Side-chain choices for a minibinder against a teleost C-type lectin domain

The binder covers a mixed surface of helix, strands and loops on a C-type lectin domain-containing protein from teleost fish. Aromatic and leucine side chains offer nonpolar packing there, among charged groups that can form salt bridges. The binder has 69 residues and meets this surface with two helices.

The target sequence is MMEEEPGDLPQLSPADEEGPPGEDLEPAAYMQEDMRPGWRWQSCGGVVISGRCYQFFRGPKKAADSEFFCQDNFPNGHLASVTSRFIHQQMMNLMAQNGGYTHTWIGGFNYLKTGRFLWLDGSHWGYADWLHGEPNNTAGVEDCVEILSNGKFNDMPCWDLRAFICSYPV

The starting binder sequence is MSEEEREEREERIFLRILHETLREQYRERAERAAASGLGGRLSPEEERRLDREQWRELKRRAEEAAREQ

Co-folded model of the target and the binder:
Amino acid sequence: MMEEEPGDLPQLSPADEEGPPGEDLEPAAYMQEDMRPGWRWQSCGGVVISGRCYQFFRGPKKAADSEFFCQDNFPNGHLASVTSRFIHQQMMNLMAQNGGYTHTWIGGFNYLKTGRFLWLDGSHWGYADWLHGEPNNTAGVEDCVEILSNGKFNDMPCWDLRAFICSYPV
Amino acid sequence: MSEEEREEREERIFLRILHETLREQYRERAERAAASGLGGRLSPEEERRLDREQWRELKRRAEEAAREQ
């Protein structure tokens, strides 16, 4: 992010006490060479994959609060969609580097009538790595998805407090 | 419309309503916390009750809207 650019000076926001570790990455100064001289580079507080920043926050927050945090703090931000084994591995790397493999919300959500899940950012649901095979929506209270410390997906009550990963385009 | 197209439309509607409802509920909690006699916070017990109630309502609204579209 360039502070002298006509554009805004978006800052990584460590203002949320729940997500301190995501500020260690250096700015990706060469990602947008169309910026004018003097522009301060926007940095990703995590890893960039296919034009999206994935950034870990310790929270803890409820899943809904985490999604809202991602939307409020990053343009088009959402809880992360884990749509491939490669992305999955990168999310586990973020968890290890920033949270010691604590259980972590991602953007999966149970689509009640079918027992299917959706990604909150609108990505197509296909890839998953569930702990127990197909997830169960126990009485409608376990509709949010976390990555466990062992890397498996698990459905949980959305009001439980977890770390979380936001993703947003860069 | 194919079944795939219908399912995709249902998913888009579901997600739209879900996000709208989450935003409303988040705002409502903030307003209730501000109006409480507890220094602008809800008690943990009150939060847990609201979590269950609001998640039920969230799912009901989004599912109904997706089905009717």
């Amino acid at each position: 992010m360039m502070e002298e650019e006509p554009g805004d000076l978006p800052q990584l926001s460590p203002a949320d006490e729940e997500g301190p570790p995501g500020e260690d990455l250096e700015p990706a100064a060469y990602m947008q060479e169309d910026m004018r001289p003097g522009w301060r580079w926007q940095s990703c507080g995590g890893v960039v994959i296919s034009g999206r920043c994935y950034q870990f926050f310790r929270g803890p927050k409820k899943a809904a609060d985490s999604e809202f945090f991602c939307q409020d703090n990053f343009p088009n931000g959402h809880l992360a969609s884990v749509t491939s084994r490669f992305i999955h591995q990168q999310m586990m790397n973020l968890m290890a580097q920033n949270g010691g493999y604590t259980h972590t919300w991602i953007g999966g959500f149970n689509y009640l009538k079918t027992g299917r899940f959706l990604w909150l950012d609108g990505s197509h649901w296909g890839y998953a790595d569930w702990l127990h095979g197909e997830p169960n929506n126990t009485a409608g209270v376990e509709d949010c998805v976390e990555i466990l410390s062992n890397g498996k997906f698990n459905d949980m009550p959305c009001w439980d407090l977890r770390a979380f990963i936001c993703s947003y385009p860069v | 419309m194919s079944e795939e197209e219908r399912e995709e439309r249902e998913e888009r509607i579901f997600l739209r309503i879900l996000h709208e409802t989450l935003r409303e509920q988040y705002r409502e909690r903030a307003e209730r916390a501000a109006a409480s006699g507890l220094g602008g916070r809800l008690s943990p017990e009150e939060e847990r009750r609201l979590d269950r109630e609001q998640w039920r309502e969230l799912k009901r609204r989004a599912e109904e809207a997706a089905r009717e579209q």

All structures here are computed models, and all binding outcomes are predictions rather than measurements. Binder helix 1 runs from target R116 past L118 and L120 to F68, while helix 2 covers target K62, W159, D143 and L112. Both touch target F109. Each variant is made from the working design, the best so far, and compared with it.

R23F replaces a helix 1 arginine that lies against target F68 and hydrogen bonds to Q71. The predicted effect on binding is negative. The model finds no reliable placement for the binder, so the cause is uncertain, though phenylalanine cannot supply that hydrogen bond.

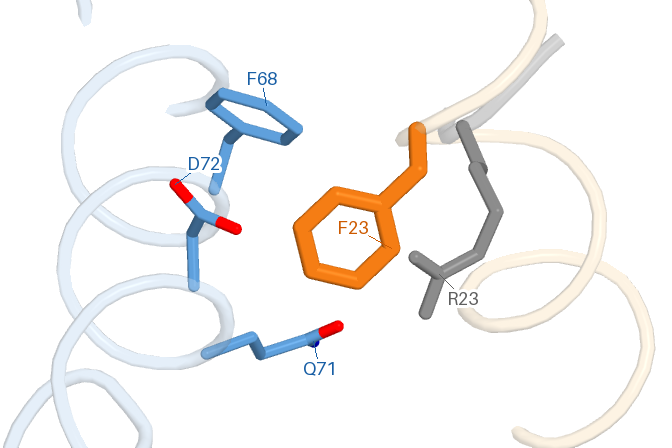
Binder R23F near target F68, Q71 and D72, with the old side chain gray, the new one orange and target residues blue. Here and below, any dashes link polar atoms that lie close in one sampled model; the text follows the consensus of the predictions, so the two can differ.

E11V/K59W changes a helix 1 glutamate paired with target R116 and a helix 2 lysine paired with target D143. This form of the binder is predicted to grip the target less tightly. Its position on the target is unresolved. Losing the salt bridges may be the cost, but neither substitution can be blamed individually.

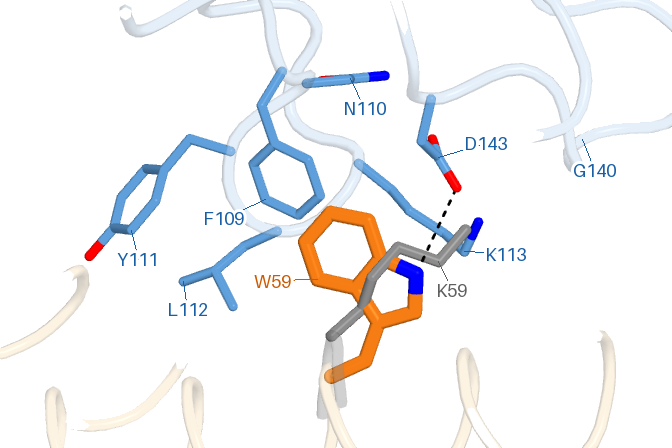
Binder K59W near target F109, N110, Y111, L112 and D143.

L15M alters the helix 1 leucine resting on target L118 and L120. Computed affinity decreases relative to the working design, which is still the starting sequence. No dependable complex emerges, so there are no contacts to explain the loss.

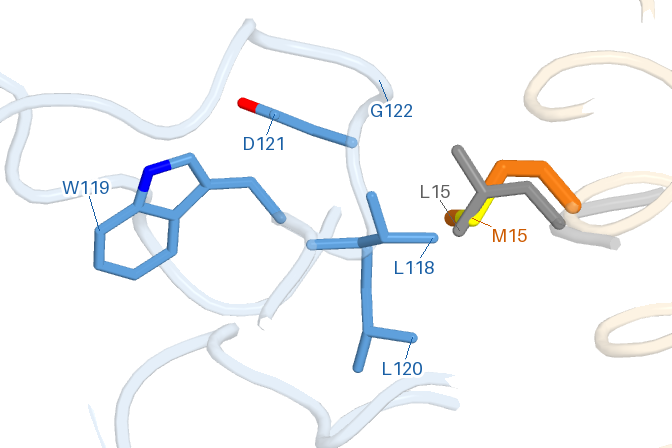
Binder L15M beside target L118, W119 and L120.

F14A removes a helix 1 aromatic ring that touches target F109, Y111 and L118. The modelled effect on binding is positive, and F14A enters the working design. Alanine touches only Y111, and binder E63 gains a hydrogen bond to the backbone of target K113. Meanwhile binder E11 loses its salt bridge, and binder L22 leaves target A64. The bulky ring may have hindered the seating of the helices, a reminder that a residue can touch the target extensively without helping.

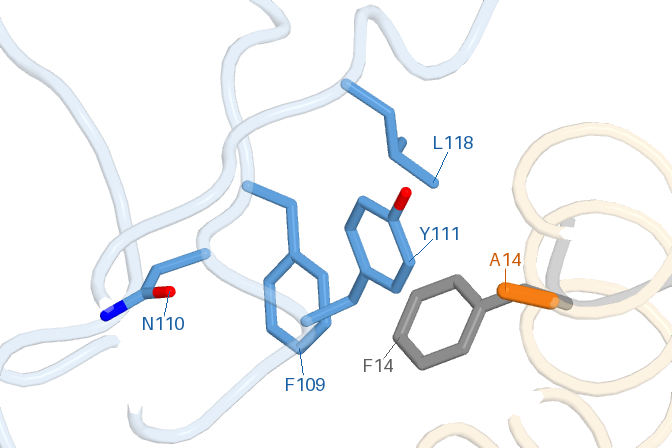
Binder F14A facing target F109, Y111 and L118.

L22N puts a short amide in place of a helix 1 leucine that now contacts target F68. The L22N form is expected to grip much less tightly. The model cannot settle on a bound arrangement. Asparagine plausibly has too little reach and nonpolar surface to sit well against the target ring.

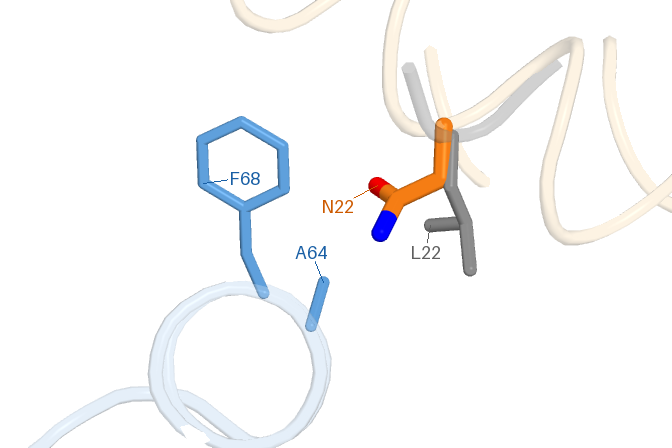
Binder L22N near target A64 and F68.

Y26I, a turn further along helix 1, replaces a tyrosine that also leans on target F68. Predicted affinity falls far below that of the working design. The geometry is again uncertain, but isoleucine, shorter and branched near the backbone, may be unable to span the gap to F68.

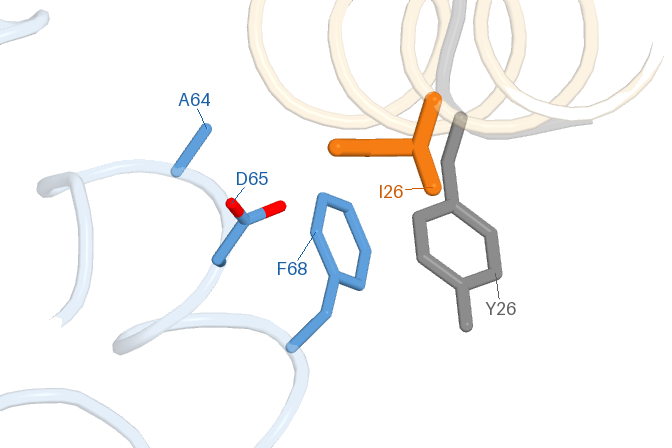
Binder Y26I near target A64, D65 and F68.

L22F exchanges the binder leucine beside target F68 for an aromatic ring. The computed effect on binding is negative. The phenylalanine contacts target A64 and L120 instead of F68, while binder W55 loses A64 and gains contact with target D143, including a hydrogen bond. The larger side chain seems to rearrange the local packing unfavorably.

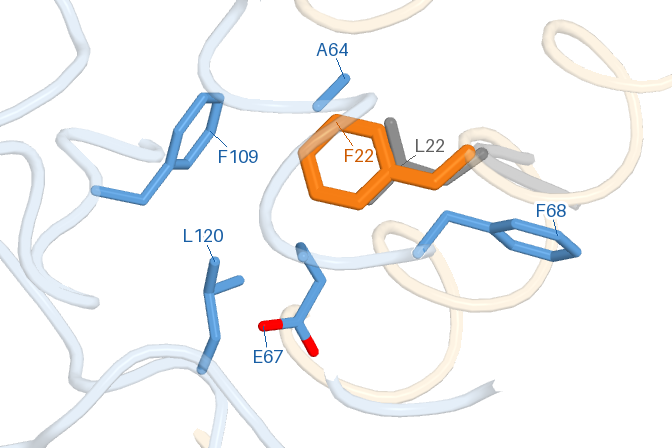
Binder L22F among target A64, F68, F109 and L120.

W55H shrinks a helix 2 tryptophan that contacts target A64, F109, C144, C158 and W159. The W55H form is predicted to grip far more tightly, and it becomes the working design. Histidine keeps F109 and W159, and it both touches and hydrogen bonds to target D143. Binder K59 also reaches target F109 and the backbone of N110. A compact polar ring probably suits this boundary between aromatic and acidic groups, and may let its neighbors approach more closely.

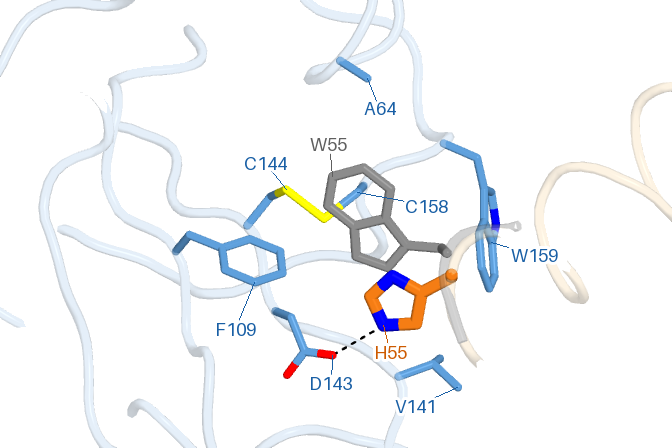
Binder W55H among target A64, F109, D143, C158 and W159.

E47Y replaces the helix 2 glutamate that forms a salt bridge with target K62. Modelled affinity drops sharply relative to the working design. The tyrosine lies against target V141 and W159, and the binder shifts. Binder D51 now pairs with target K113 but also sits near the like-charged D143, and binder E10 loses target R116. The charge pair with K62 may help hold the whole binder in register.

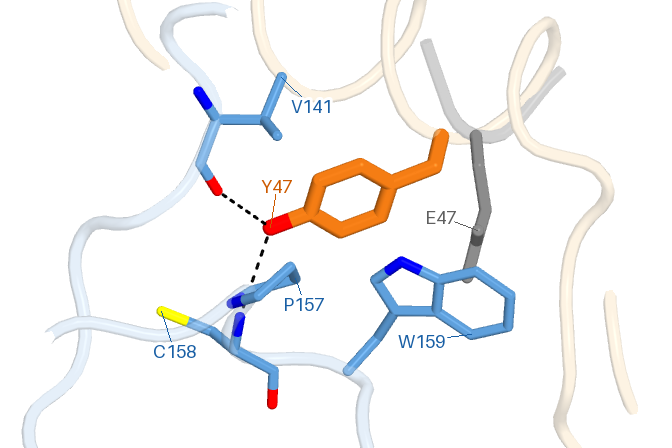
Binder E47Y near target V141 and W159, with the old binder laid onto the new pose.

E7D/D51W shortens a helix 1 glutamate touching target R116 and replaces a helix 2 aspartate that pairs with target K62 and touches W159. The predicted effect on binding is strongly negative. Binder D7 has no stable contact, while W51 meets target F109, C158 and W159. The binder moves, and its L15 loses target L118. The substitutions are not tested separately, but once more the removal of an acid facing K62 accompanies a shift and a large loss.

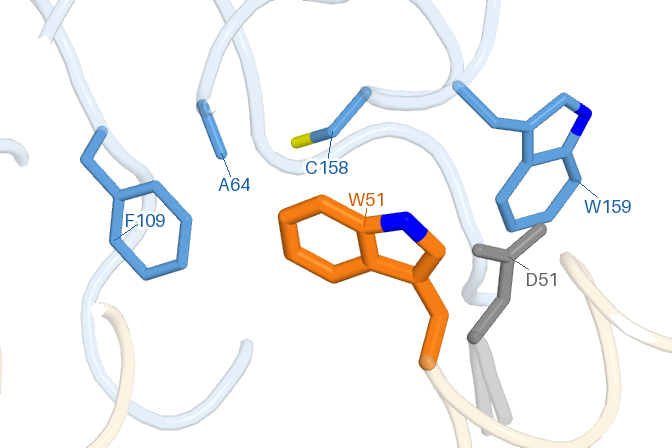
Binder D51W near target F109, C158 and W159, with the old binder laid onto the new pose.

A62L enlarges a helix 2 alanine that only grazes target Y111. This form is expected to grip more tightly, so A62L joins F14A and W55H. Leucine lies against target F109 and Y111, and binder E11 regains its salt bridge to target R116, although binder K59 loses F109. The likely gain comes from filling space beside the aromatic rings with a nonpolar side chain.

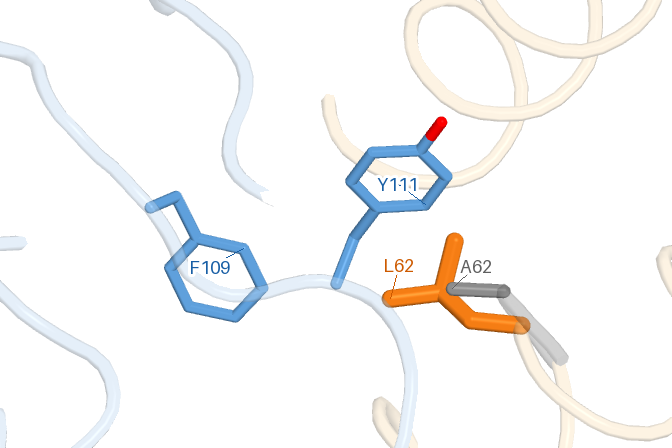
Binder A62L facing target F109 and Y111.

Q25H/Y26R changes a helix 1 glutamine with no lasting target contact and the adjacent tyrosine on target F68. Computed affinity increases relative to the working design, and both substitutions are carried forward. Binder R26 keeps F68 and adds a salt bridge to target D72, H25 remains without a partner, and binder R23 loses its hydrogen bond to target Q71. Arginine offers the reach that isoleucine lacks, along with a complementary charge. That is a plausible explanation, though a contribution from H25 cannot be excluded.

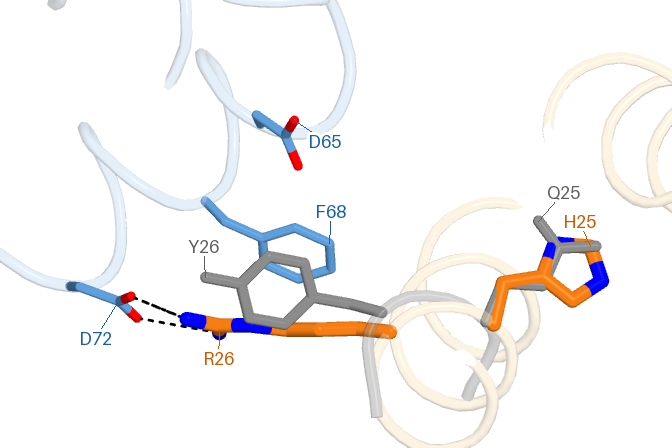
Binder Q25H/Y26R with target D65, F68 and D72.

R23I/R52M replaces binder arginines that rest on target F68 and W159, respectively. The predicted effect on binding is about neutral, and the working design stays as it is. Isoleucine and methionine keep the same partners, suggesting that these positions now supply mainly packing. Unlike R23F earlier, this substitution has no hydrogen bond to Q71 to lose.

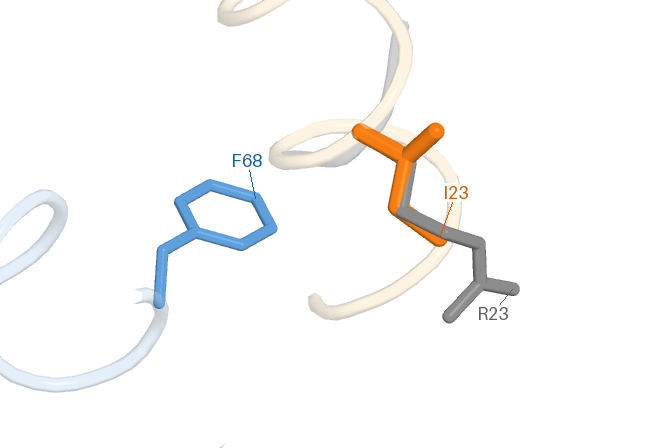
Binder R23I beside target F68.

L22Q puts glutamine in place of the binder leucine on target F68. The L22Q form is modelled to grip about as tightly and is not retained. Glutamine only brushes target A64 and F68, and binder R23 loses F68. Its extra length may make it more acceptable than asparagine, or the intervening substitutions may have reduced the reliance on this position.

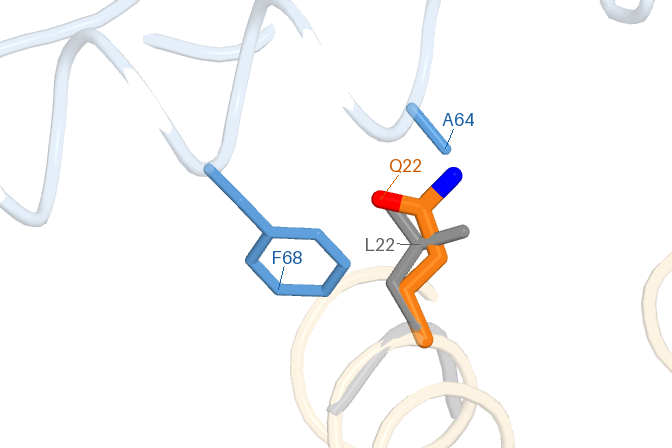
Binder L22Q near target A64 and F68, with the old binder laid onto the new pose.

L15S/R52M changes the binder leucine on target L118 and L120 and the binder arginine on target W159. Predicted affinity roughly matches that of the working design, which is kept. Both new side chains make only marginal contact with those partners. Binder E8 and E11 now touch target H124, and binder H19 touches target E67, which may compensate.

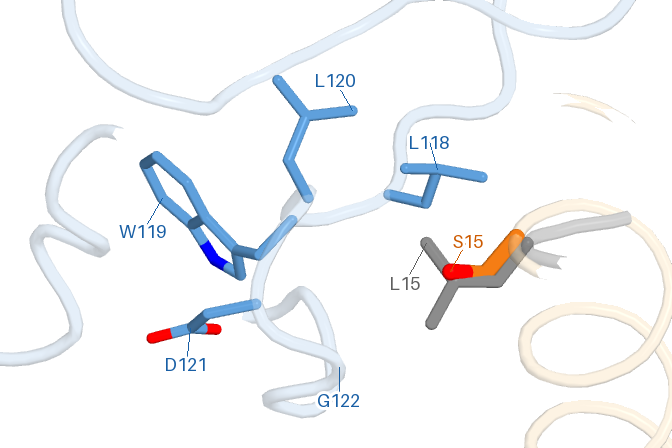
Binder L15S beside target L118, W119 and L120.

L15V shortens that same binder leucine over target L118 and L120. The computed effect on binding is about neutral, and leucine stays. Valine contacts target L118 and G122. Binder E8 and E11 reach target H124, and E11 hydrogen bonds to the backbone of target W125, while binder R23 loses target F68. These gains and losses appear to balance.

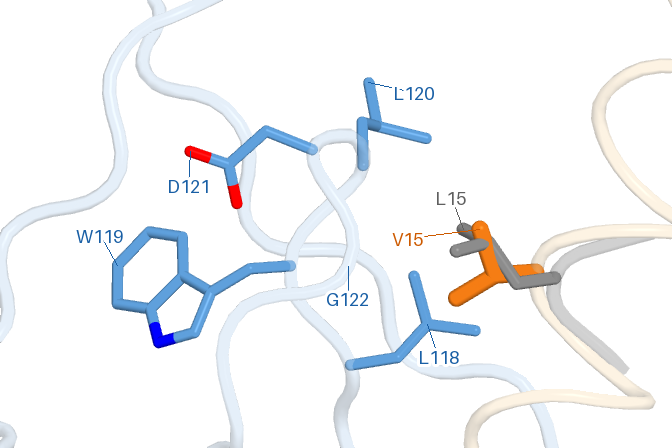
Binder L15V beside target L118, L120 and G122.

The best design overall carries F14A/Q25H/Y26R/W55H/A62L. It is predicted to bind far better than the start, with a confidently modelled interface.

Its sequence is MSEEEREEREERIALRILHETLREHRRERAERAAASGLGGRLSPEEERRLDREQHRELKRRLEEAAREQ

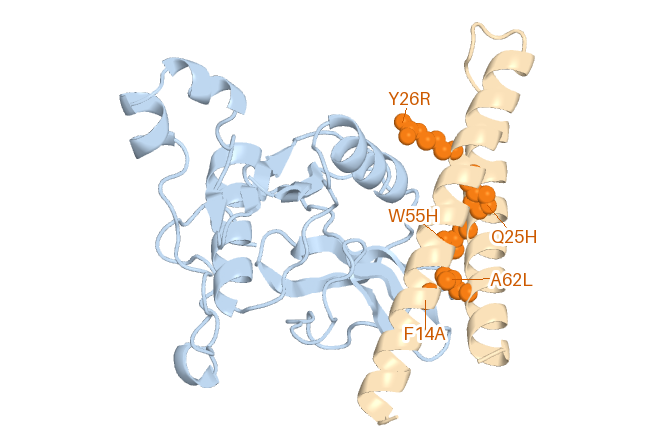
The whole final complex, with the target pale blue, the binder pale orange and the side chains that differ from the start as orange spheres.

The predictions favor a binder that covers target F109, Y111 and W159 with carefully sized side chains: alanine rather than phenylalanine at binder position 14, leucine rather than alanine at 62, and histidine rather than tryptophan at 55, where it can hydrogen bond to target D143. Binder L18, H19 and L58 add packing on target F109 or L120, though they are never varied. Around this center, the models favor complementary charges, with acids at binder 47 and 51 for target K62, glutamates at 10 and 11 for target R116, and lysine at 59 for target D143. At binder 26, arginine can lie along target F68 and reach D72, a benefit seen only together with Q25H.

The predictions argue against trading the charged residues at binder 47, 51 or 59 for aromatics, although the latter two are changed only in paired substitutions. They also disfavor isoleucine at 26, asparagine or phenylalanine at 22, and, in the starting design, methionine at 15 or phenylalanine at 23. With the rest of the interface in place, binder positions 15, 22, 23 and 52 accept some replacements with little predicted gain or loss.